Biochemist: How does a binder grip a helical surface where exposed hydrophobic side chains lie among acidic ones? That is the problem at this site on the putative RNA-directed DNA polymerase from transposon X-element of Trichonephila.

The target sequence, possibly a single domain, is: MDIDILKAKRKSLRAAFSMGCNGISNRIETETLGNNEVNALYKQLQNKFSLLETTQEEISDLLLMSDELKNTYLEDFSKAEEYLDKFCQICSLLEAS

The starting 63-residue minibinder is: NDGIKTPEEALALIKKIRAKLREYTKLYVDGSGMSREEIRAILAELRQQTIDVVKIYLKLAAQ

Here is the predicted structure of the unmutated complex.
Amino acid sequence: MDIDILKAKRKSLRAAFSMGCNGISNRIETETLGNNEVNALYKQLQNKFSLLETTQEEISDLLLMSDELKNTYLEDFSKAEEYLDKFCQICSLLEAS
Amino acid sequence: NDGIKTPEEALALIKKIRAKLREYTKLYVDGSGMSREEIRAILAELRQQTIDVVKIYLKLAAQ
């Protein structure tokens, strides 16, 4: 699949993931969540992150295999790590709620 | 590193480290005998290993 198409897909998946994270943060601050609600929010965020991870793997593979693009891998990796950090942050908020 | 002499060897190691990152990310989500704090520490170490090996890869590929 073309890297420009994959980057566009990643942009959409990143937006959906970030909206999911913001929604969870807002609910935790304004509501008391039952165990079933916390588990549902975990599952929804996991699904969004899983789709993002799959697309990120495809982009990472293409960057590493490209003589032209391999020098951009570390910057791209650093950005992707911010999303993993955000995922872990939200999971910790849900666990503490 | 002593064991990494070619770009192909570096790429193979990068792929192994990325597989471990995926494994521990799944363990973070699904739960295990390990605490989330322990898993986060392992993920941080694997991130540093990725950086180190990719730098080696880029140096070897530039030769």

Structural biologist: All the structures and binding outcomes here are predictions from modelled complexes, not measurements. Each round mutates the binder and compares it with the parent sequence, the best design up to that point.

Biochemist: What comes of isoleucine 14 to tryptophan, arginine 40 to lysine, isoleucine 51 to leucine and tyrosine 57 to tryptophan?

Structural biologist: The variant ranks far lower. In the parent sequence, Ile14 on the first helix and Tyr57 on the second both meet target Leu64. Two tryptophans might crowd that spot, but there is no reliable bound model to check.

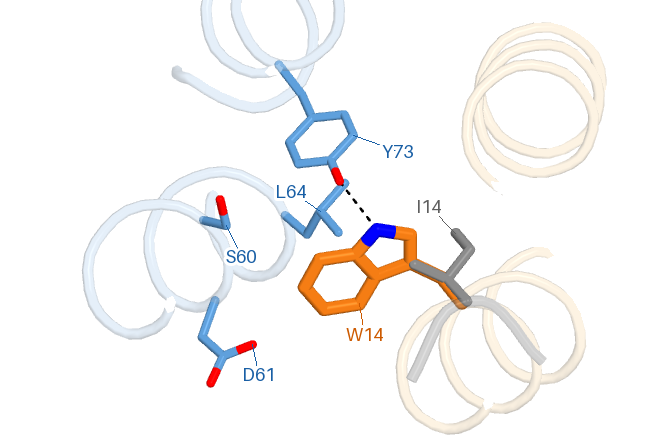
Isoleucine 14 to tryptophan, with the old side chain gray, the new one orange, and target Ser60, Asp61, Leu64 and Tyr73 blue. Here and below, any dashes link polar atoms that lie close in one sampled model; the description keeps to bonds found in a majority of the models.

Biochemist: And isoleucine 14 to methionine with alanine 61 to glutamate?

Structural biologist: That ranks lower. The original residues only graze target Leu64 and Lys70, respectively, and the variant's placement is uncertain, so the contacts don't explain the drop.

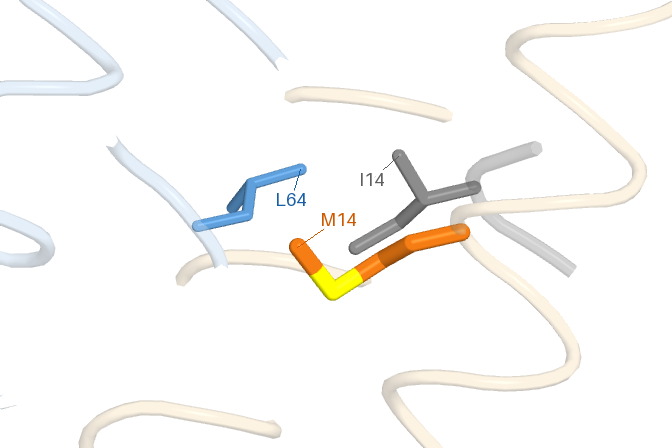
Isoleucine 14 to methionine, beside target Leu64.

Biochemist: What about threonine 25 to valine and arginine 36 to lysine?

Structural biologist: The modelled interaction gets weaker. Binder Val25 gains packing against target Leu84, while binder position 36 still touches target Glu95 but loses their salt bridge. That loss may outweigh the gain.

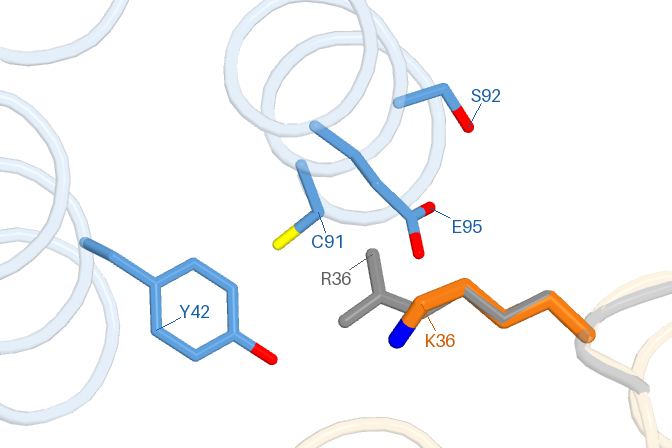
Arginine 36 to lysine, with target Tyr42 and Glu95.

Biochemist: How about lysine 26 to arginine and arginine 40 to glutamine?

Structural biologist: This ranks higher and becomes the parent sequence. Binder position 26 has no lasting contact either way. Position 40 gives up a salt bridge to target Asp85 and most of its contact with Cys88, while binder Arg36 gains a hydrogen bond to the target's Cys91 backbone. That trade doesn't clearly explain the improvement.

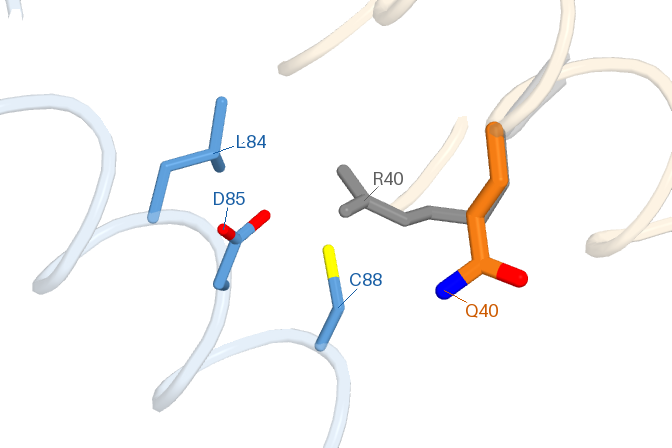
Arginine 40 to glutamine, with target Leu84, Asp85 and Cys88.

Biochemist: Next is tyrosine 28 to phenylalanine, valine 29 to phenylalanine, leucine 58 to lysine and alanine 61 to tryptophan.

Structural biologist: It is expected to be a much weaker binder, with no dependable placement. Binder Tyr28 hydrogen-bonds to target Ser92 and the Cys88 backbone, and phenylalanine lacks its hydroxyl. A ring replacing binder Val29 might also crowd target Gln46 and Phe87.

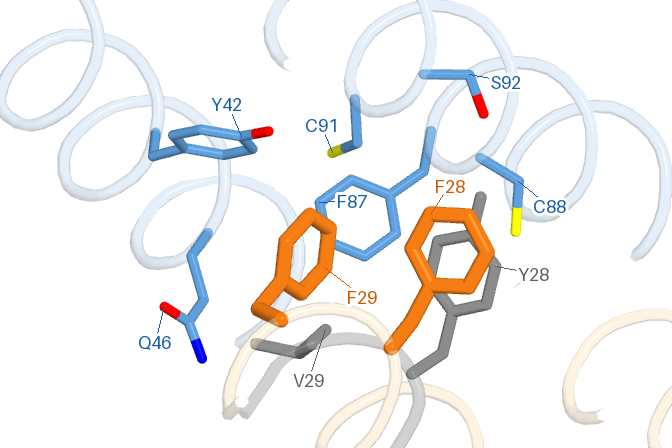
Valine 29 and tyrosine 28 each to phenylalanine, with target Gln46, Phe87, Cys88 and Ser92.

Biochemist: And arginine 36 to valine with tyrosine 57 to glutamine?

Structural biologist: That ranks far lower, and the binder sits differently. Its Arg36 and Tyr57 normally hold opposite ends of the site, at target Glu95 and at Leu64 and Lys70. Their replacements meet target Met65 and Ser92, respectively, suggesting a roughly reversed orientation.

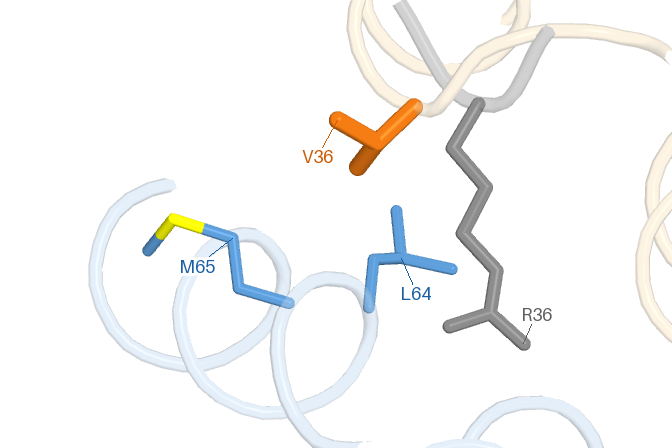
Arginine 36 to valine near target Leu64 and Met65, with the old binder laid onto the new pose.

Biochemist: What happens with arginine 18 to lysine, arginine 36 to glycine, glutamine 40 to histidine and valine 54 to isoleucine?

Structural biologist: The modelled interaction gets much weaker, and no clear arrangement emerges. In the parent sequence, these arginines pair with target Glu57, Asp61 and Glu95, while binder Val54 rests against target Tyr73 and Leu74. Glycine can also loosen a helix, so several causes are possible.

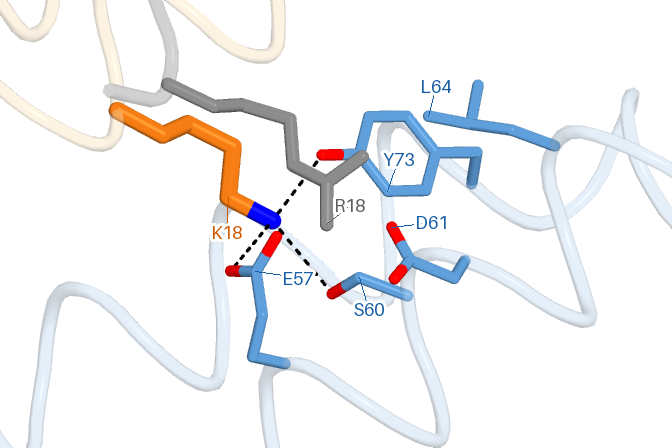
Arginine 18 to lysine, with target Glu57, Asp61 and Leu64.

Biochemist: And threonine 25 to valine with arginine 47 to histidine?

Structural biologist: This pair ranks far lower, without a trustworthy complex. Binder Arg47 lies against target Phe77 and forms salt bridges with Glu81 and Asp85. Histidine, shorter and mostly neutral, probably cannot do both jobs, though the valine may contribute too.

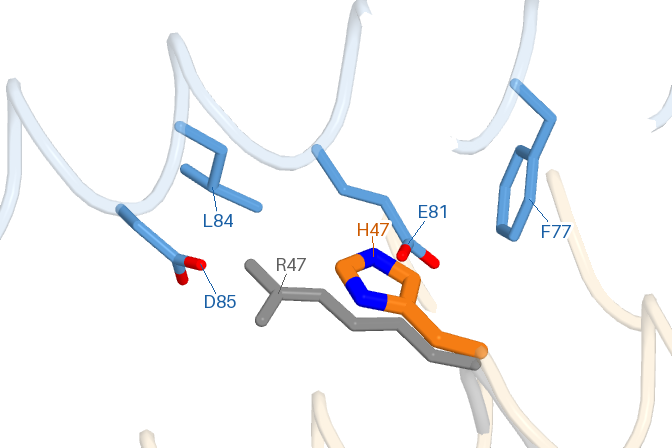
Arginine 47 to histidine, laid onto the earlier pose beside target Phe77, Glu81 and Asp85.

Biochemist: What about leucine 21 to phenylalanine, arginine 22 to tyrosine, arginine 47 to asparagine and threonine 50 to tryptophan?

Structural biologist: A much weaker binder is expected, its position unresolved. The arginines that pair with target Glu57, Glu81 and Asp85 are gone. Binder Leu21 and Thr50 already touch target Phe77, so larger rings may not fit.

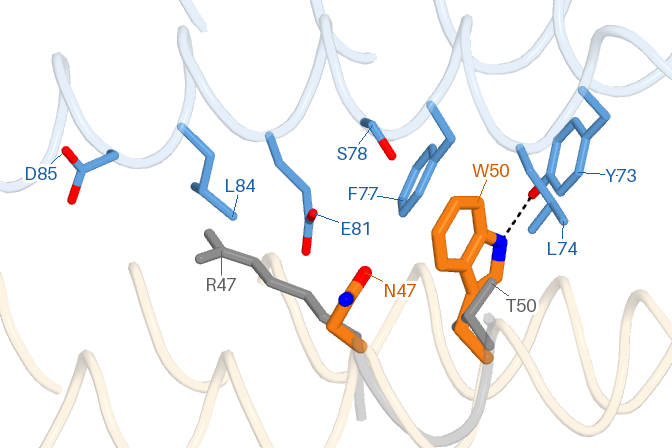
Threonine 50 to tryptophan and arginine 47 to asparagine, with target Phe77, Glu81 and Asp85.

Biochemist: The next round has aspartate 30 to leucine, arginine 36 to proline, arginine 47 to histidine and tyrosine 57 to valine.

Structural biologist: It ranks far lower and finds no convincing fit. The binder's second helix loses side chains that hold both ends and the middle of the site, and proline may distort it.

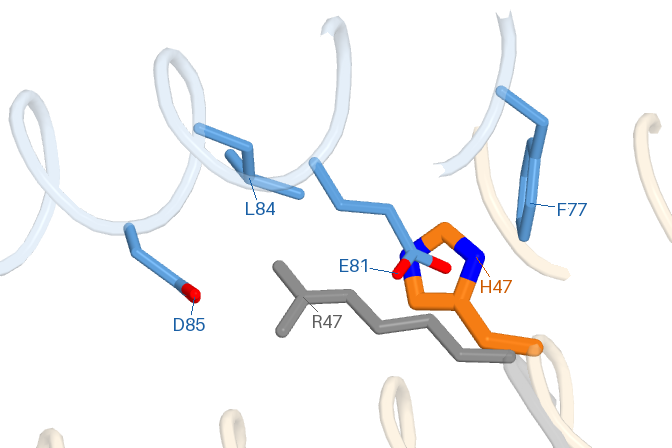
Arginine 47 to histidine, overlaid on the earlier pose with target Phe77, Glu81, Leu84 and Asp85.

Biochemist: And arginine 18 to glutamate, threonine 25 to phenylalanine, valine 29 to aspartate and leucine 58 to glutamine?

Structural biologist: The modelled interaction gets much weaker. The geometry is uncertain, but binder Glu18 would plausibly repel target Glu57 and Asp61, and binder Asp29 would put a charge against target Phe87.

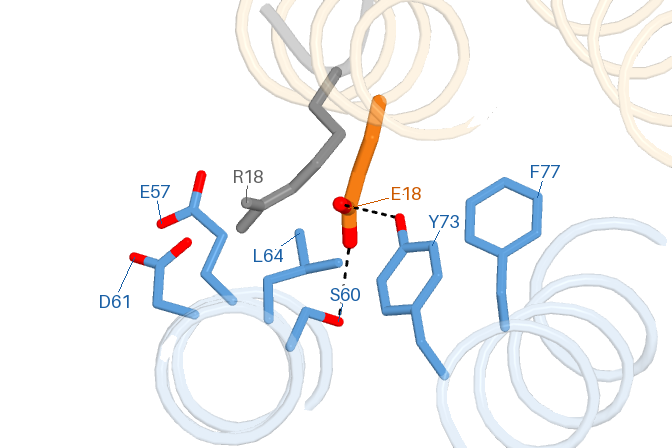
Arginine 18 to glutamate, with target Glu57 and Asp61.

Biochemist: How do valine 29 to leucine and leucine 58 to arginine fare?

Structural biologist: They rank far lower. The two positions swap partners in a different binding arrangement: binder residue 29 moves from target Tyr42, Gln46 and Phe87 to Lys70, while binder residue 58 moves from target Lys70 and Asn71 to Tyr42. Either mutation could be responsible.

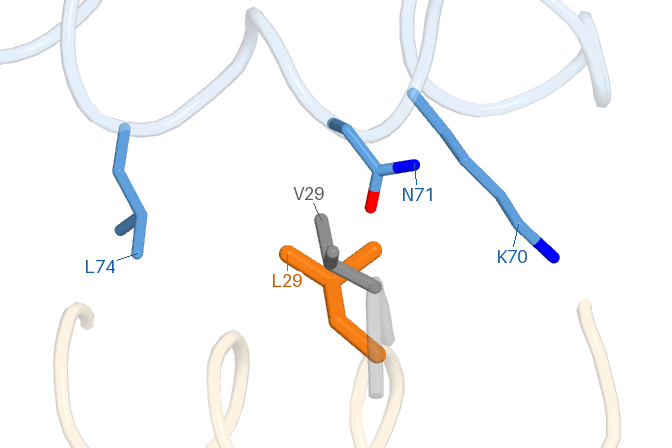
Valine 29 to leucine near target Lys70, Asn71 and Leu74, with the old binder laid onto the new pose.

Biochemist: What about tyrosine 28 to leucine and arginine 36 to lysine?

Structural biologist: That is expected to be a weaker binder. Leucine keeps the packing against target Cys88, and lysine keeps the salt bridge to target Glu95. Both positions lose hydrogen bonds, however, including those to target Ser92 and Tyr42, which may explain the decline.

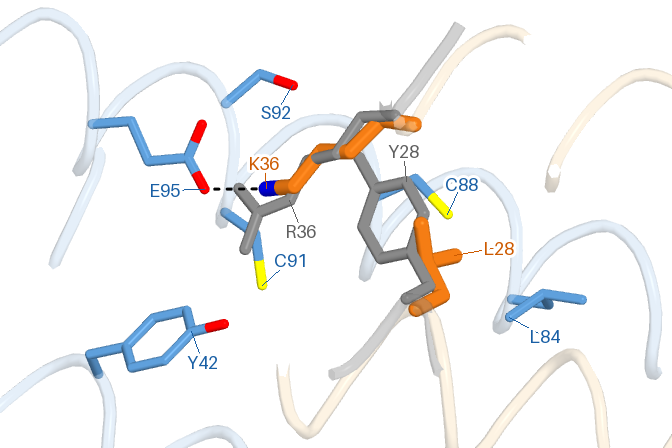
Arginine 36 to lysine and tyrosine 28 to leucine, with target Tyr42, Cys88, Ser92 and Glu95.

Biochemist: And leucine 13 to glutamate with leucine 21 to lysine?

Structural biologist: The modelled interaction gets much stronger, making this the parent sequence. On the binder's first helix, position 21 trades packing against target Phe77 for a salt bridge with Glu81. Position 13 has no lasting contact before or after, so the lysine is the likelier cause, though it is never tested alone. Other contacts shift too: binder Ile51 now meets target Phe77 and binder Arg22 hydrogen-bonds to target Thr54, while binder Arg18 loses its salt bridge to target Glu57.

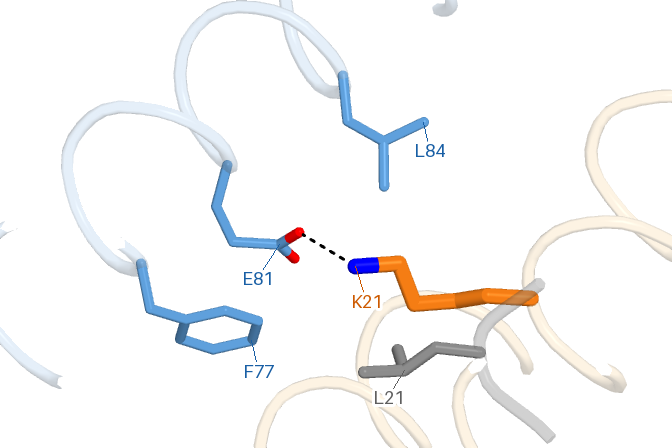
Leucine 21 to lysine, with target Phe77, Glu81 and Leu84.

Biochemist: What follows from arginine 18 to lysine and arginine 36 to serine?

Structural biologist: The ranking is essentially unchanged, so the parent sequence stays. Lysine preserves the salt bridge to target Asp61. Serine touches target Ser92 and hydrogen-bonds to Glu95, suggesting that a charge is dispensable at that end.

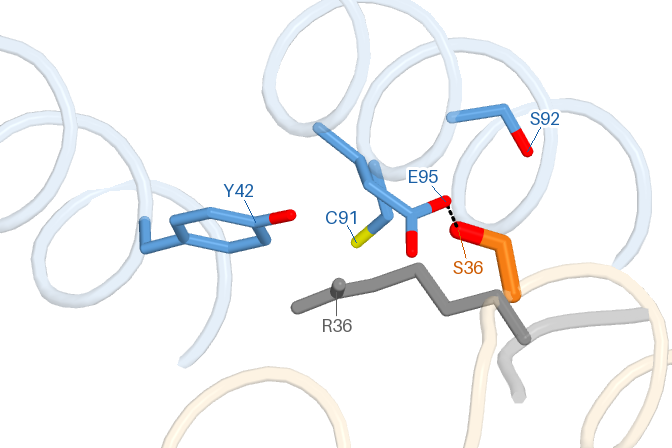
Arginine 36 to serine, with target Ser92 and Glu95.

Biochemist: And arginine 18 to lysine, threonine 25 to aspartate, threonine 50 to phenylalanine and isoleucine 51 to leucine?

Structural biologist: This ranks far lower and cannot be placed reliably. The lysine is tolerated in the previous round, which points toward the others. Aspartate would bring charge near target Phe49, Phe87 and Glu53, while the other two mutations could disturb packing around target Phe77.

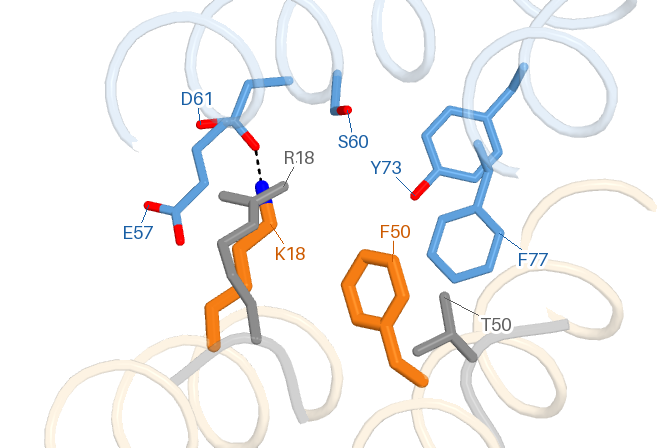
Arginine 18 to lysine and threonine 50 to phenylalanine, with target Glu57, Asp61 and Phe77.

Biochemist: How about arginine 18 to glutamine, tyrosine 28 to methionine, arginine 36 to serine and glutamine 40 to arginine?

Structural biologist: It ranks higher and becomes the parent sequence. Flexible Met28 in the binder adds target Phe87 to that position's contacts with Cys88 and Cys91. Binder Ser36 hydrogen-bonds to target Ser92 and Glu95, and the restored arginine meets target Cys88 and Ser92. Binder Gln18 cannot form the salt bridge to target Asp61, but binder Lys15 takes it over. No single mutation can be credited.

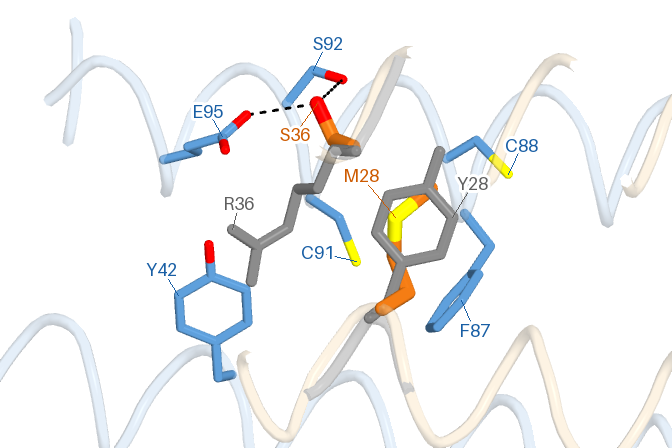
Tyrosine 28 to methionine and arginine 36 to serine, with target Phe87, Cys88, Cys91, Ser92 and Glu95.

Biochemist: And leucine 43 to isoleucine with lysine 55 to arginine?

Structural biologist: The modelled interaction stays about level, and neither mutation is kept. Isoleucine still rests against target Leu84, while arginine only brushes target Leu74, where lysine packs more closely. Elsewhere, added packing on target Leu84 may offset lost contacts with target Leu64, Glu53 and Lys43.

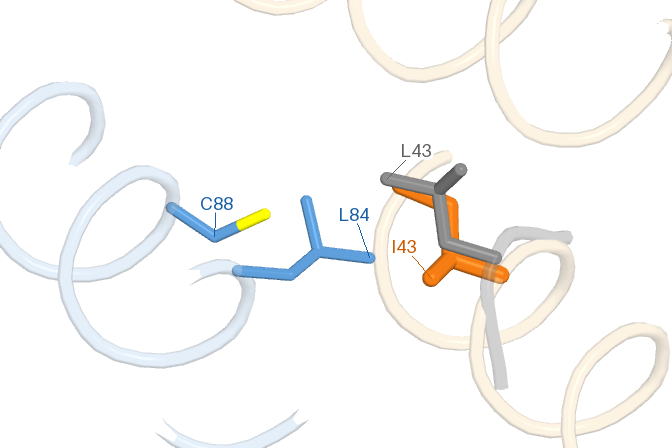
Leucine 43 to isoleucine, with target Leu84 and Cys88.

Biochemist: Which design ranks highest overall?

Structural biologist: The one from round seventeen, which is expected to be a much stronger binder than the start. It carries Glu13, Gln18, Lys21, Arg26, Met28 and Ser36, with position 40 back to arginine.

Its sequence is: NDGIKTPEEALAEIKKIQAKKREYTRLMVDGSGMSSEEIRAILAELRQQTIDVVKIYLKLAAQ

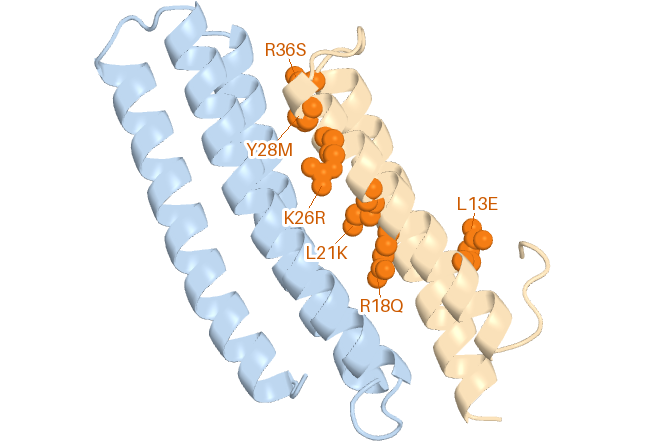
The final complex, with the target pale blue, the binder pale orange and side chains that differ from the start as orange spheres.

Biochemist: So what does this target want from a binder?

Structural biologist: The predictions favor positive side chains along its acidic residues: binder Lys15, Arg22 and Lys21 pair with target Asp61, Glu57 and Glu81, respectively, and binder Arg47 reaches target Glu81 and Asp85. Neutral polar residues can serve at binder positions 18 and 36.

For packing, they favor moderately sized side chains: binder Thr25, Met28 and Val29 around target Phe87, binder Thr50 and Ile51 on target Phe77, and binder Val54 against target Tyr73 and Leu74. Binder Tyr57 adds both a ring and hydrogen bonds at target Leu64 and Lys70, with binder Leu58 alongside.

They disfavor variants with large rings at binder positions 14, 29 or 50, acids at 18, 25 or 29, or replacements for Arg47, Tyr57 or Leu58. Those mutations all come in combinations, so each warning is an inference.